# Substitutions in a nanobody against a SET domain methyltransferase

The target is a SET domain-containing protein-lysine N-methyltransferase from Bacteroidota: MVILPFLEIAQSPIHGRGVFATEDIEEGTLIEFSPLIILPSSERGILQSSKLYDYYFEWSESQIAVGLGYLSIYNHASPANCYWERLEDKQAMRVISQSFISMGEELTIDYMTGDKALEKLWFDAKKK

The starting binder is a nanobody (VHH): QVQLVESGGGLVQAGGSLRLSCVVSGSISRVNVMGWYRQAPGKQRELVAAIDSDGDTAYVDSVKGRFTISKDNAKKTVYLQMNSLKPEDTADYFCNLVRLGLGSTHVWGQGTQVTVSS

Structure prediction before any mutation:
Amino acid sequence: MVILPFLEIAQSPIHGRGVFATEDIEEGTLIEFSPLIILPSSERGILQSSKLYDYYFEWSESQIAVGLGYLSIYNHASPANCYWERLEDKQAMRVISQSFISMGEELTIDYMTGDKALEKLWFDAKKK
Amino acid sequence: QVQLVESGGGLVQAGGSLRLSCVVSGSISRVNVMGWYRQAPGKQRELVAAIDSDGDTAYVDSVKGRFTISKDNAKKTVYLQMNSLKPEDTADYFCNLVRLGLGSTHVWGQGTQVTVSS
């Protein structure tokens, strides 16, 4: 697990808590590489009846996941200054800056990218 | 636990109109997409219309100008107004709720049948 040491969790004007830069961050910087808790899909009902309802996500046809590190704290923006990648062979995810981020700025992810199929359908449906 | 219940389907003559409703029980995440999909016998389920948590909408070409998706946040209900119905609109119509975040989760309704006779 690797987390850039220039981050702070604080109250966010977007929603709840957010992740903020404490120094300038260049485009293309690895922000975080963090593991997931992987669970069998048979446990979905337990998570749905708990606070984890807002945090778990589908990982494969038979698995669900919960992110560790700061993975579940980044807020949504469009456009966002960060993106994330799945690393299925490592049961982990990375967060990477996709623009320059000034000290004090909130790090954000575009949540639509969390579902590639839906993102494509949405994009194709809006082309007219 | 979140559940979706569709209503408003039925038999209608070509050129007619129907309004589908989908009521959500349970909590709805702040960042989401709700939508209507349809499936005719022997065909794959396809998107019809979707609306995001900001109210922005999307439609497939075959229904643009004829169908309108809308929502009532207070009633936790999404609607599909279907006008100028054609026999090729005949299908089971399914409501879908997607919670978006680090990844996604999908919830589906049981469906409501729409049959358009010529």

Numbering runs sequentially along each chain, not by an antibody scheme. Structures and binding effects alike are computed predictions, not measurements.

At the starting site, the binder's CDR1 loop meets target H15, H76 and Y111, and CDR2 lies against a helical stretch around target W122. CDR3 reaches a hydrophobic patch of target F57, W84 and M93 and hydrogen-bonds to target D115. Each design is made from, and compared with, the best so far, called the incumbent.

1. Problem: Is V31F/S104R tolerated without loss of predicted affinity? Solution: No, predicted affinity falls sharply. In the incumbent, binder V31 rests against target H76 and Y111, while binder S104 hydrogen-bonds to target D115 and the E58 backbone. The variant cannot be placed reliably on the target, so its contacts offer no explanation.

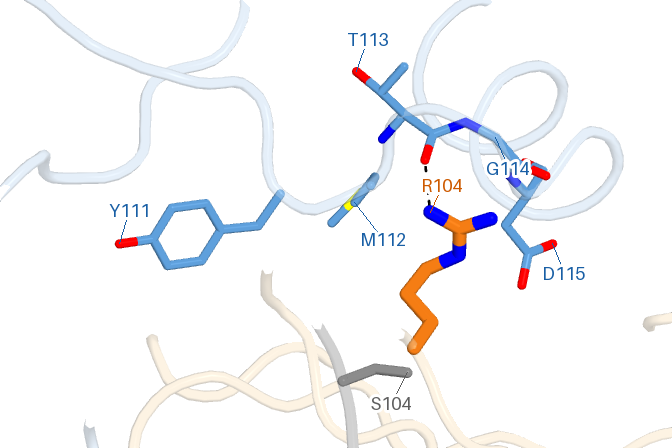
S104R near target Y111, M112 and D115, with the old side chain gray, the new one orange and target residues blue. These views use one predicted model apiece and draw its polar contacts as dashes; only those that persist from model to model count as bonds in the text.

2. Problem: How should S27K/A50F/L102V rank against the incumbent in predicted binding? Solution: Above it, and all three substitutions are carried forward. Binder K27 forms a salt bridge with target D54, where serine only grazed Y53. Binder F50 extends alanine's contact with target W122 to L118 and L121, and binder V102 keeps leucine's hydrophobic partners. Charge pairing and wider nonpolar coverage may both contribute, though neither is tested alone.

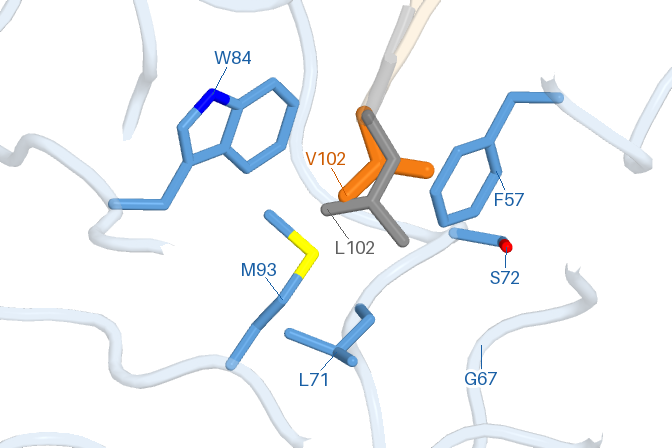
L102V among target F57, L71, W84 and M93.

3. Problem: Could you tell me whether L100F/G103Q improves predicted affinity? Solution: No, it is predicted to drop steeply. Binder F100 keeps target Y111 and M112 and adds L118, while Q103, like glycine, hardly engages the target. Binder V33, D56 and T57 each lose a contact, which suggests that the added bulk unsettles the surrounding fit.

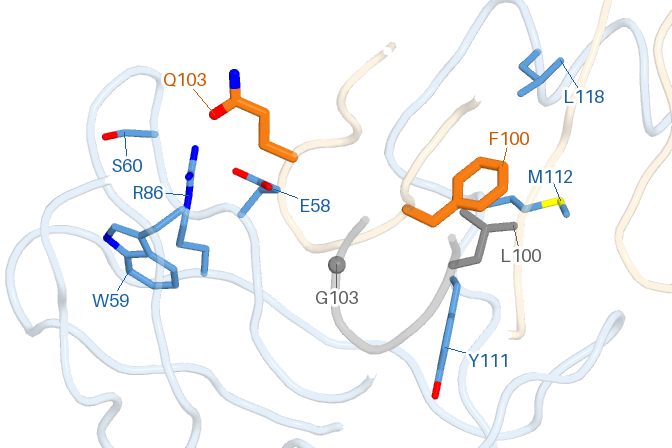
L100F/G103Q with target E58, W59, R86, Y111, M112 and L118.

4. Problem: Could you say whether I51F/L100F is favourable for modelled binding? Solution: No, it is predicted to be very unfavourable. Binder position 51 loses its faint contact with target W122. Binder F100 reaches beyond leucine's partners to target L118 and W122, but the pose shifts, and binder V33 and F50 both lose target L118. The ring may be competing for surface its neighbours already cover.

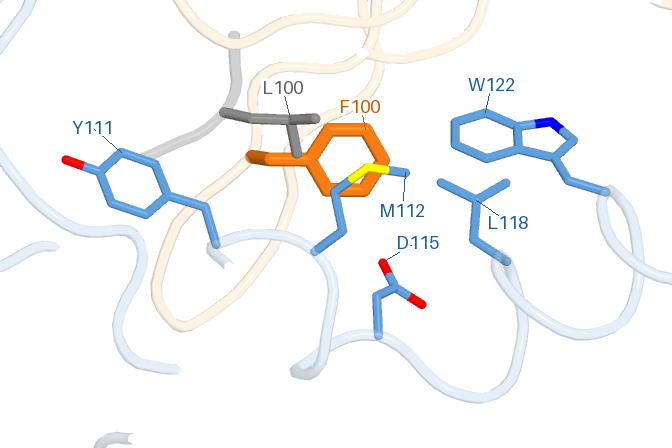
L100F beside target Y111, M112, L118 and W122.

5. Problem: Say whether F50W/A58L/L100Y hurts or helps predicted binding. Solution: It hurts greatly. Binder W50 keeps phenylalanine's partners, L58 trades target K126 for L121 and W122, and binder Y100 adds target L118 and a hydrogen bond to D115. Binder V33, D56 and T57 again lose contacts. Crowding is plausible, although three enlargements at once obscure the cause.

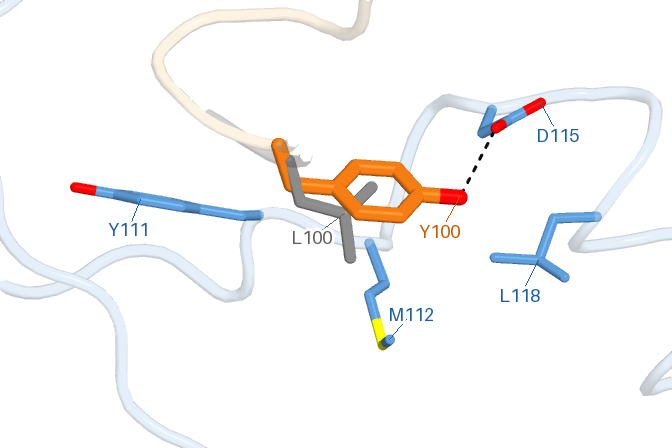
L100Y beside target Y111, M112, D115 and L118.

6. Problem: Does V33F/Y59W weaken or strengthen computed binding? Solution: It weakens it markedly. Binder F33 touches target M112, L118 and W122 just as valine does, and binder position 59 still only brushes target A125. Binder R99 loses a hydrogen bond to the target D54 backbone, but the contacts do not clearly explain so large a decline.

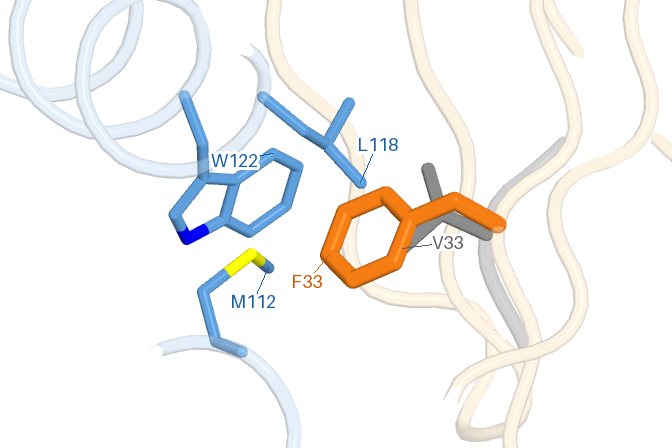
V33F against target M112, L118 and W122.

7. Problem: Can the binder take K27D/R30D/G101S without losing predicted affinity? Solution: No, the predicted loss is large. Binder D27 puts a negative charge beside target D54, where lysine made a salt bridge, so repulsion is a likely contributor. Binder D30 hydrogen-bonds to target H15, which arginine lay against, and binder position 101 stays marginal. Binder R99 gains a salt bridge to target D54 but loses hydrogen bonds to the target backbone.

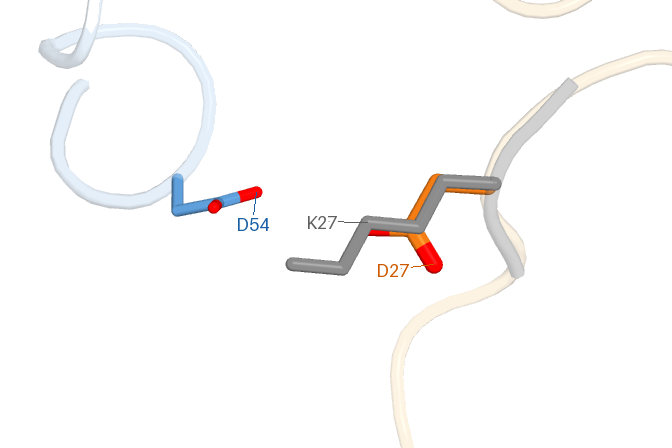
K27D next to target D54.

8. Problem: Where does V31L/H106K stand against the incumbent in modelled binding? Solution: Far below it. Binder L31 retains target H76 and Y111. Binder K106 forms a salt bridge with target D115 in place of histidine's hydrogen bonds to D115 and E58. The pose shifts, and binder V33 and V98 lose hydrophobic contacts, perhaps costing more than the new charge pair returns.

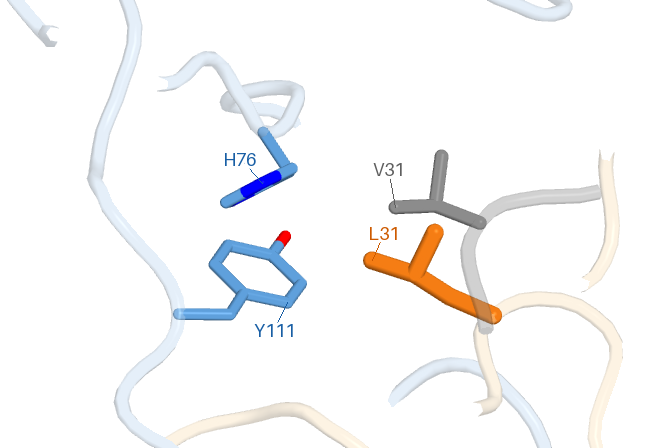
V31L beside target H76 and Y111.

9. Problem: Would you tell me whether G103M/T105W improves predicted affinity? Solution: Yes, it improves, and this design becomes the incumbent. Where glycine made only glancing contact, binder M103 lies along target E58, W59, S60 and R86. Binder W105 exchanges threonine's partners, target Y56 and F57, for R44, Q48 and E58. Long polar side chains have carbon stems that can support such packing, and covering them probably outweighs the lost backbone hydrogen bond between binder S104 and target E58.

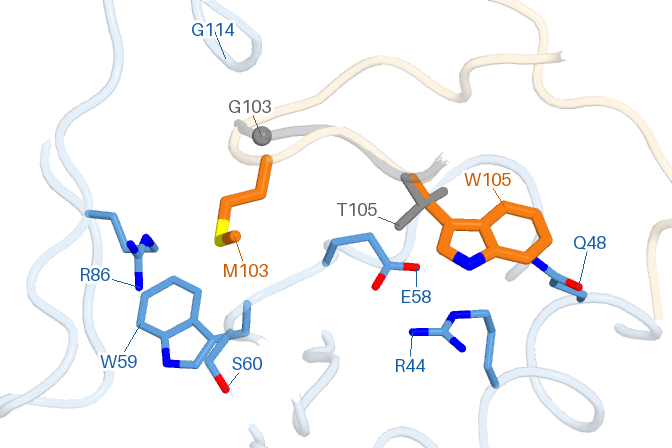
G103M/T105W with target R44, Q48, E58, W59, S60 and R86, the old binder laid onto the new pose.

10. Problem: Is K27Y/R30L/S104T a favourable change for predicted binding? Solution: No, it is strongly unfavourable. Binder Y27 stays against target Y53 but lacks lysine's hydrogen bond to the target S49 backbone. Binder L30 still touches target H15 but cannot make the hydrogen bonds that the incumbent's arginine makes to H15 and N75. Binder T104 preserves the contacts with target D115, so the lost CDR1 bonds seem the likelier cause.

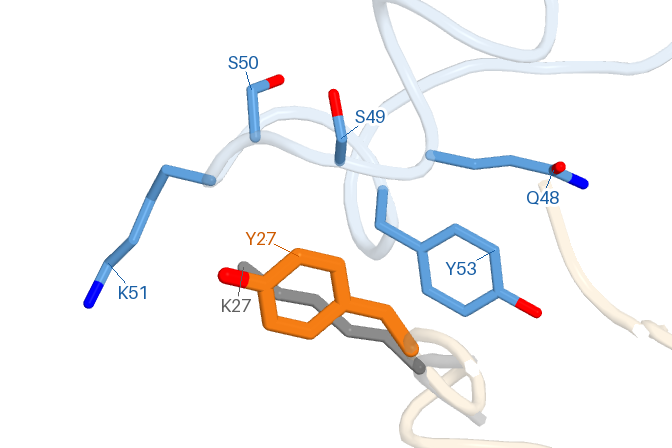
K27Y near target Q48, S49, S50 and Y53.

11. Problem: Say whether V102L/M103G/W105S is expected to hurt or help binding. Solution: It is expected to hurt. Binder L102 keeps target F57, W84 and M93, but binder G103 gives up methionine's packing. Binder S105 retains only target E58, leaving R44 and Q48. This supports the idea that large side chains at 103 and 105 are useful, without separating their contributions.

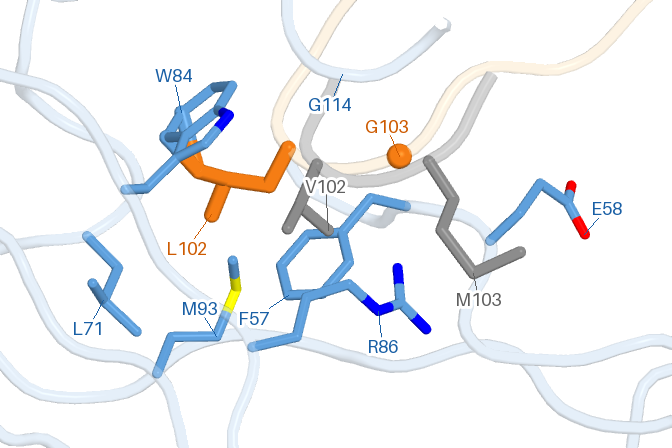
V102L/M103G among target F57, E58, W84, R86 and M93.

12. Problem: Does D56W/Y59K/R99G weaken or strengthen predicted binding? Solution: It weakens it severely. Binder G99 loses arginine's hydrogen bonds to the backbone of target Y53 and Y56, and glycine may also loosen the loop. Binder W56 stays on target W122 but forfeits the salt bridge to K126, while binder K59 remains peripheral. Either polar loss could matter.

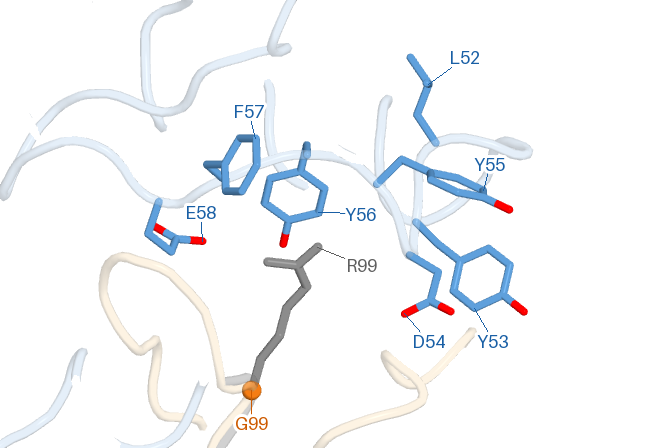
R99G beside the target stretch from L52 to E58.

13. Problem: Is I28V/I51R tolerated without loss of computed affinity? Solution: Yes, computed affinity is about unchanged, and the incumbent stays. Before and after, binder position 28 only grazes target Y53, and binder position 51 only grazes target W122. Their slight involvement probably explains why even a new charge makes little difference.

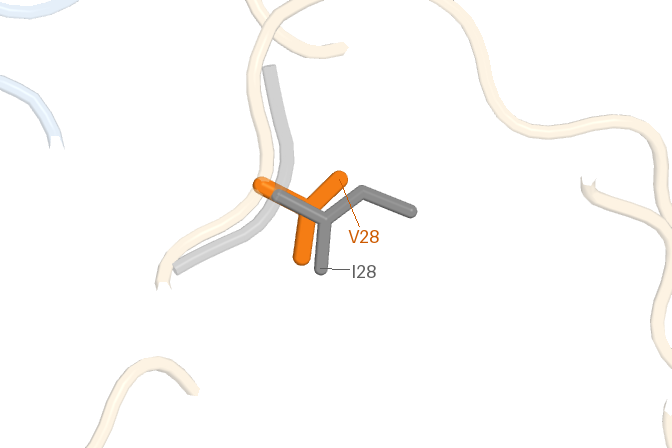
I28V, with no target residue close enough to be drawn.

14. Problem: How does K27S/V102L/M103G compare with the incumbent in predicted binding? Solution: It ranks below it. Binder S27 keeps target Y53 but loses the bond to the S49 backbone. Binder L102 remains in the hydrophobic patch, while G103 again surrenders methionine's packing. Binder W105 is still present, so it evidently cannot sustain the incumbent's standing through these three reversions.

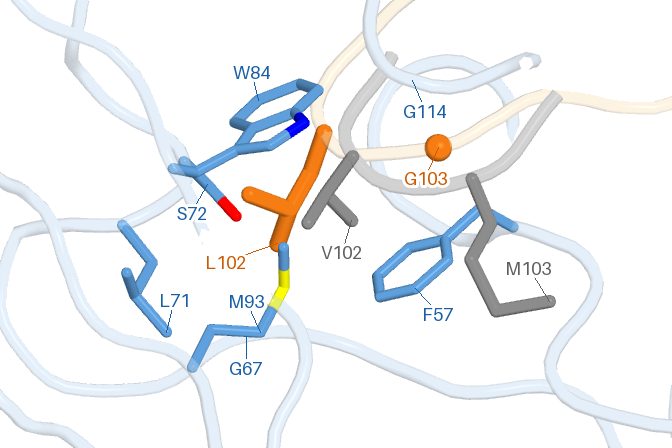
V102L/M103G with target F57, L71, W84 and M93, the old binder laid onto the new pose.

15. Problem: Could you tell me whether F50A/G101F/V102L raises modelled affinity? Solution: No, modelled affinity drops a long way. Binder F101 gains broad contact that glycine lacks, including target Y55, Y56, F57, W84 and Y111, and binder L102 stays in its patch. However, binder A50 scarcely reaches the helix that phenylalanine covered, and binder A58 loses target A125 and K126. The CDR2 losses, or strain from replacing glycine, may outweigh the new packing.

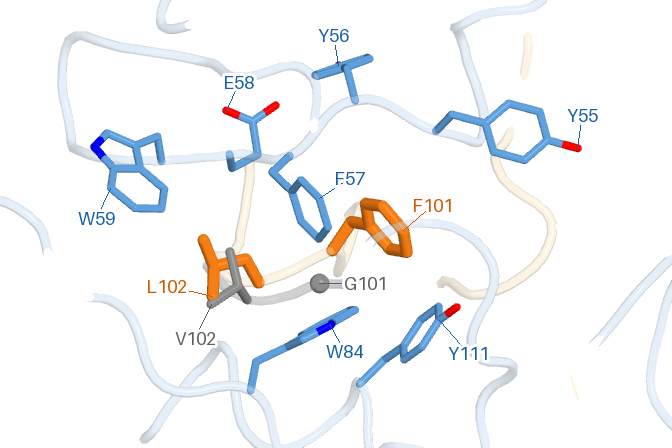
G101F/V102L among target Y55, Y56, F57, W59, W84 and Y111.

16. Problem: Would you say V31F/R99L is favourable for computed binding? Solution: No, it is highly unfavourable. Binder F31 adds target M112 to valine's partners, but binder L99 cannot replace arginine's hydrogen bonds to the backbone of target Y53 and Y56. Both V31F and removal of R99 have appeared in earlier large declines, so either could be responsible.

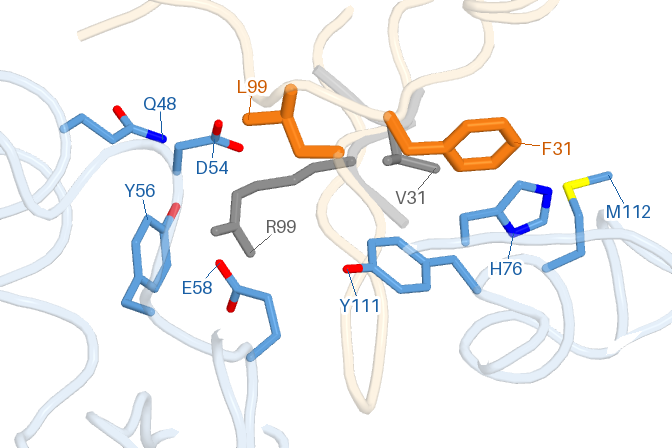
V31F/R99L with target Q48, Y56, H76, Y111 and M112.

17. Problem: Say whether R30K/F50R hurts or helps modelled binding. Solution: It hurts. Binder K30 gains a salt bridge to target D54 but loses arginine's hydrogen bonds to target H15 and N75. Binder R50 still touches target L118, L121 and W122 and adds hydrogen bonds to the backbone there, while binder V33 loses target W122. A charged group may suit this nonpolar surface less well than a phenyl ring does.

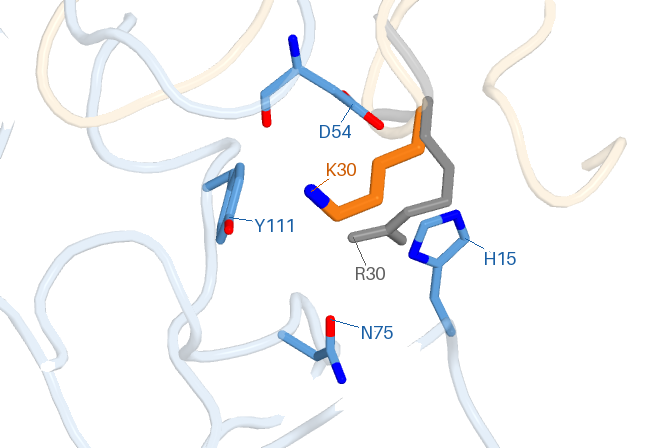
R30K near target H15, D54, N75 and Y111.

The best design overall is design 9, which carries S27K/A50F/L102V/G103M/T105W. Its interface is modelled with confidence, and it is predicted to bind far better than the starting nanobody.

Its sequence is: QVQLVESGGGLVQAGGSLRLSCVVSGKISRVNVMGWYRQAPGKQRELVAFIDSDGDTAYVDSVKGRFTISKDNAKKTVYLQMNSLKPEDTADYFCNLVRLGVMSWHVWGQGTQVTVSS

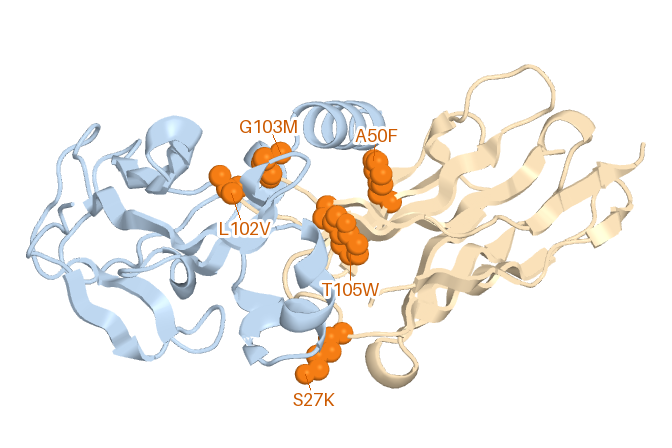
The whole final complex, with the target pale blue, the binder pale orange and side chains that differ from the start as orange spheres.

What does this target want from a binder? Because every design combines substitutions, preferences at single positions are inferences. The predictions favour nonpolar coverage: binder F50 on target L118, L121 and W122; a compact aliphatic residue such as binder V102 on target F57, W84 and M93; and large side chains, binder M103 and W105, around target E58.

They also favour keeping the polar anchors. These are binder K27 near target S49 and D54, binder R30 at target H15 and N75, binder R99 on the backbone of target Y53 and Y56, binder D56 at target K126, and binder S104 and H106 at target D115.

The predictions argue against enlarging binder V31, V33 or L100, replacing binder G101, or placing an acidic side chain beside target D54. Added contacts appear to help only when the rest of the interface largely stays in place.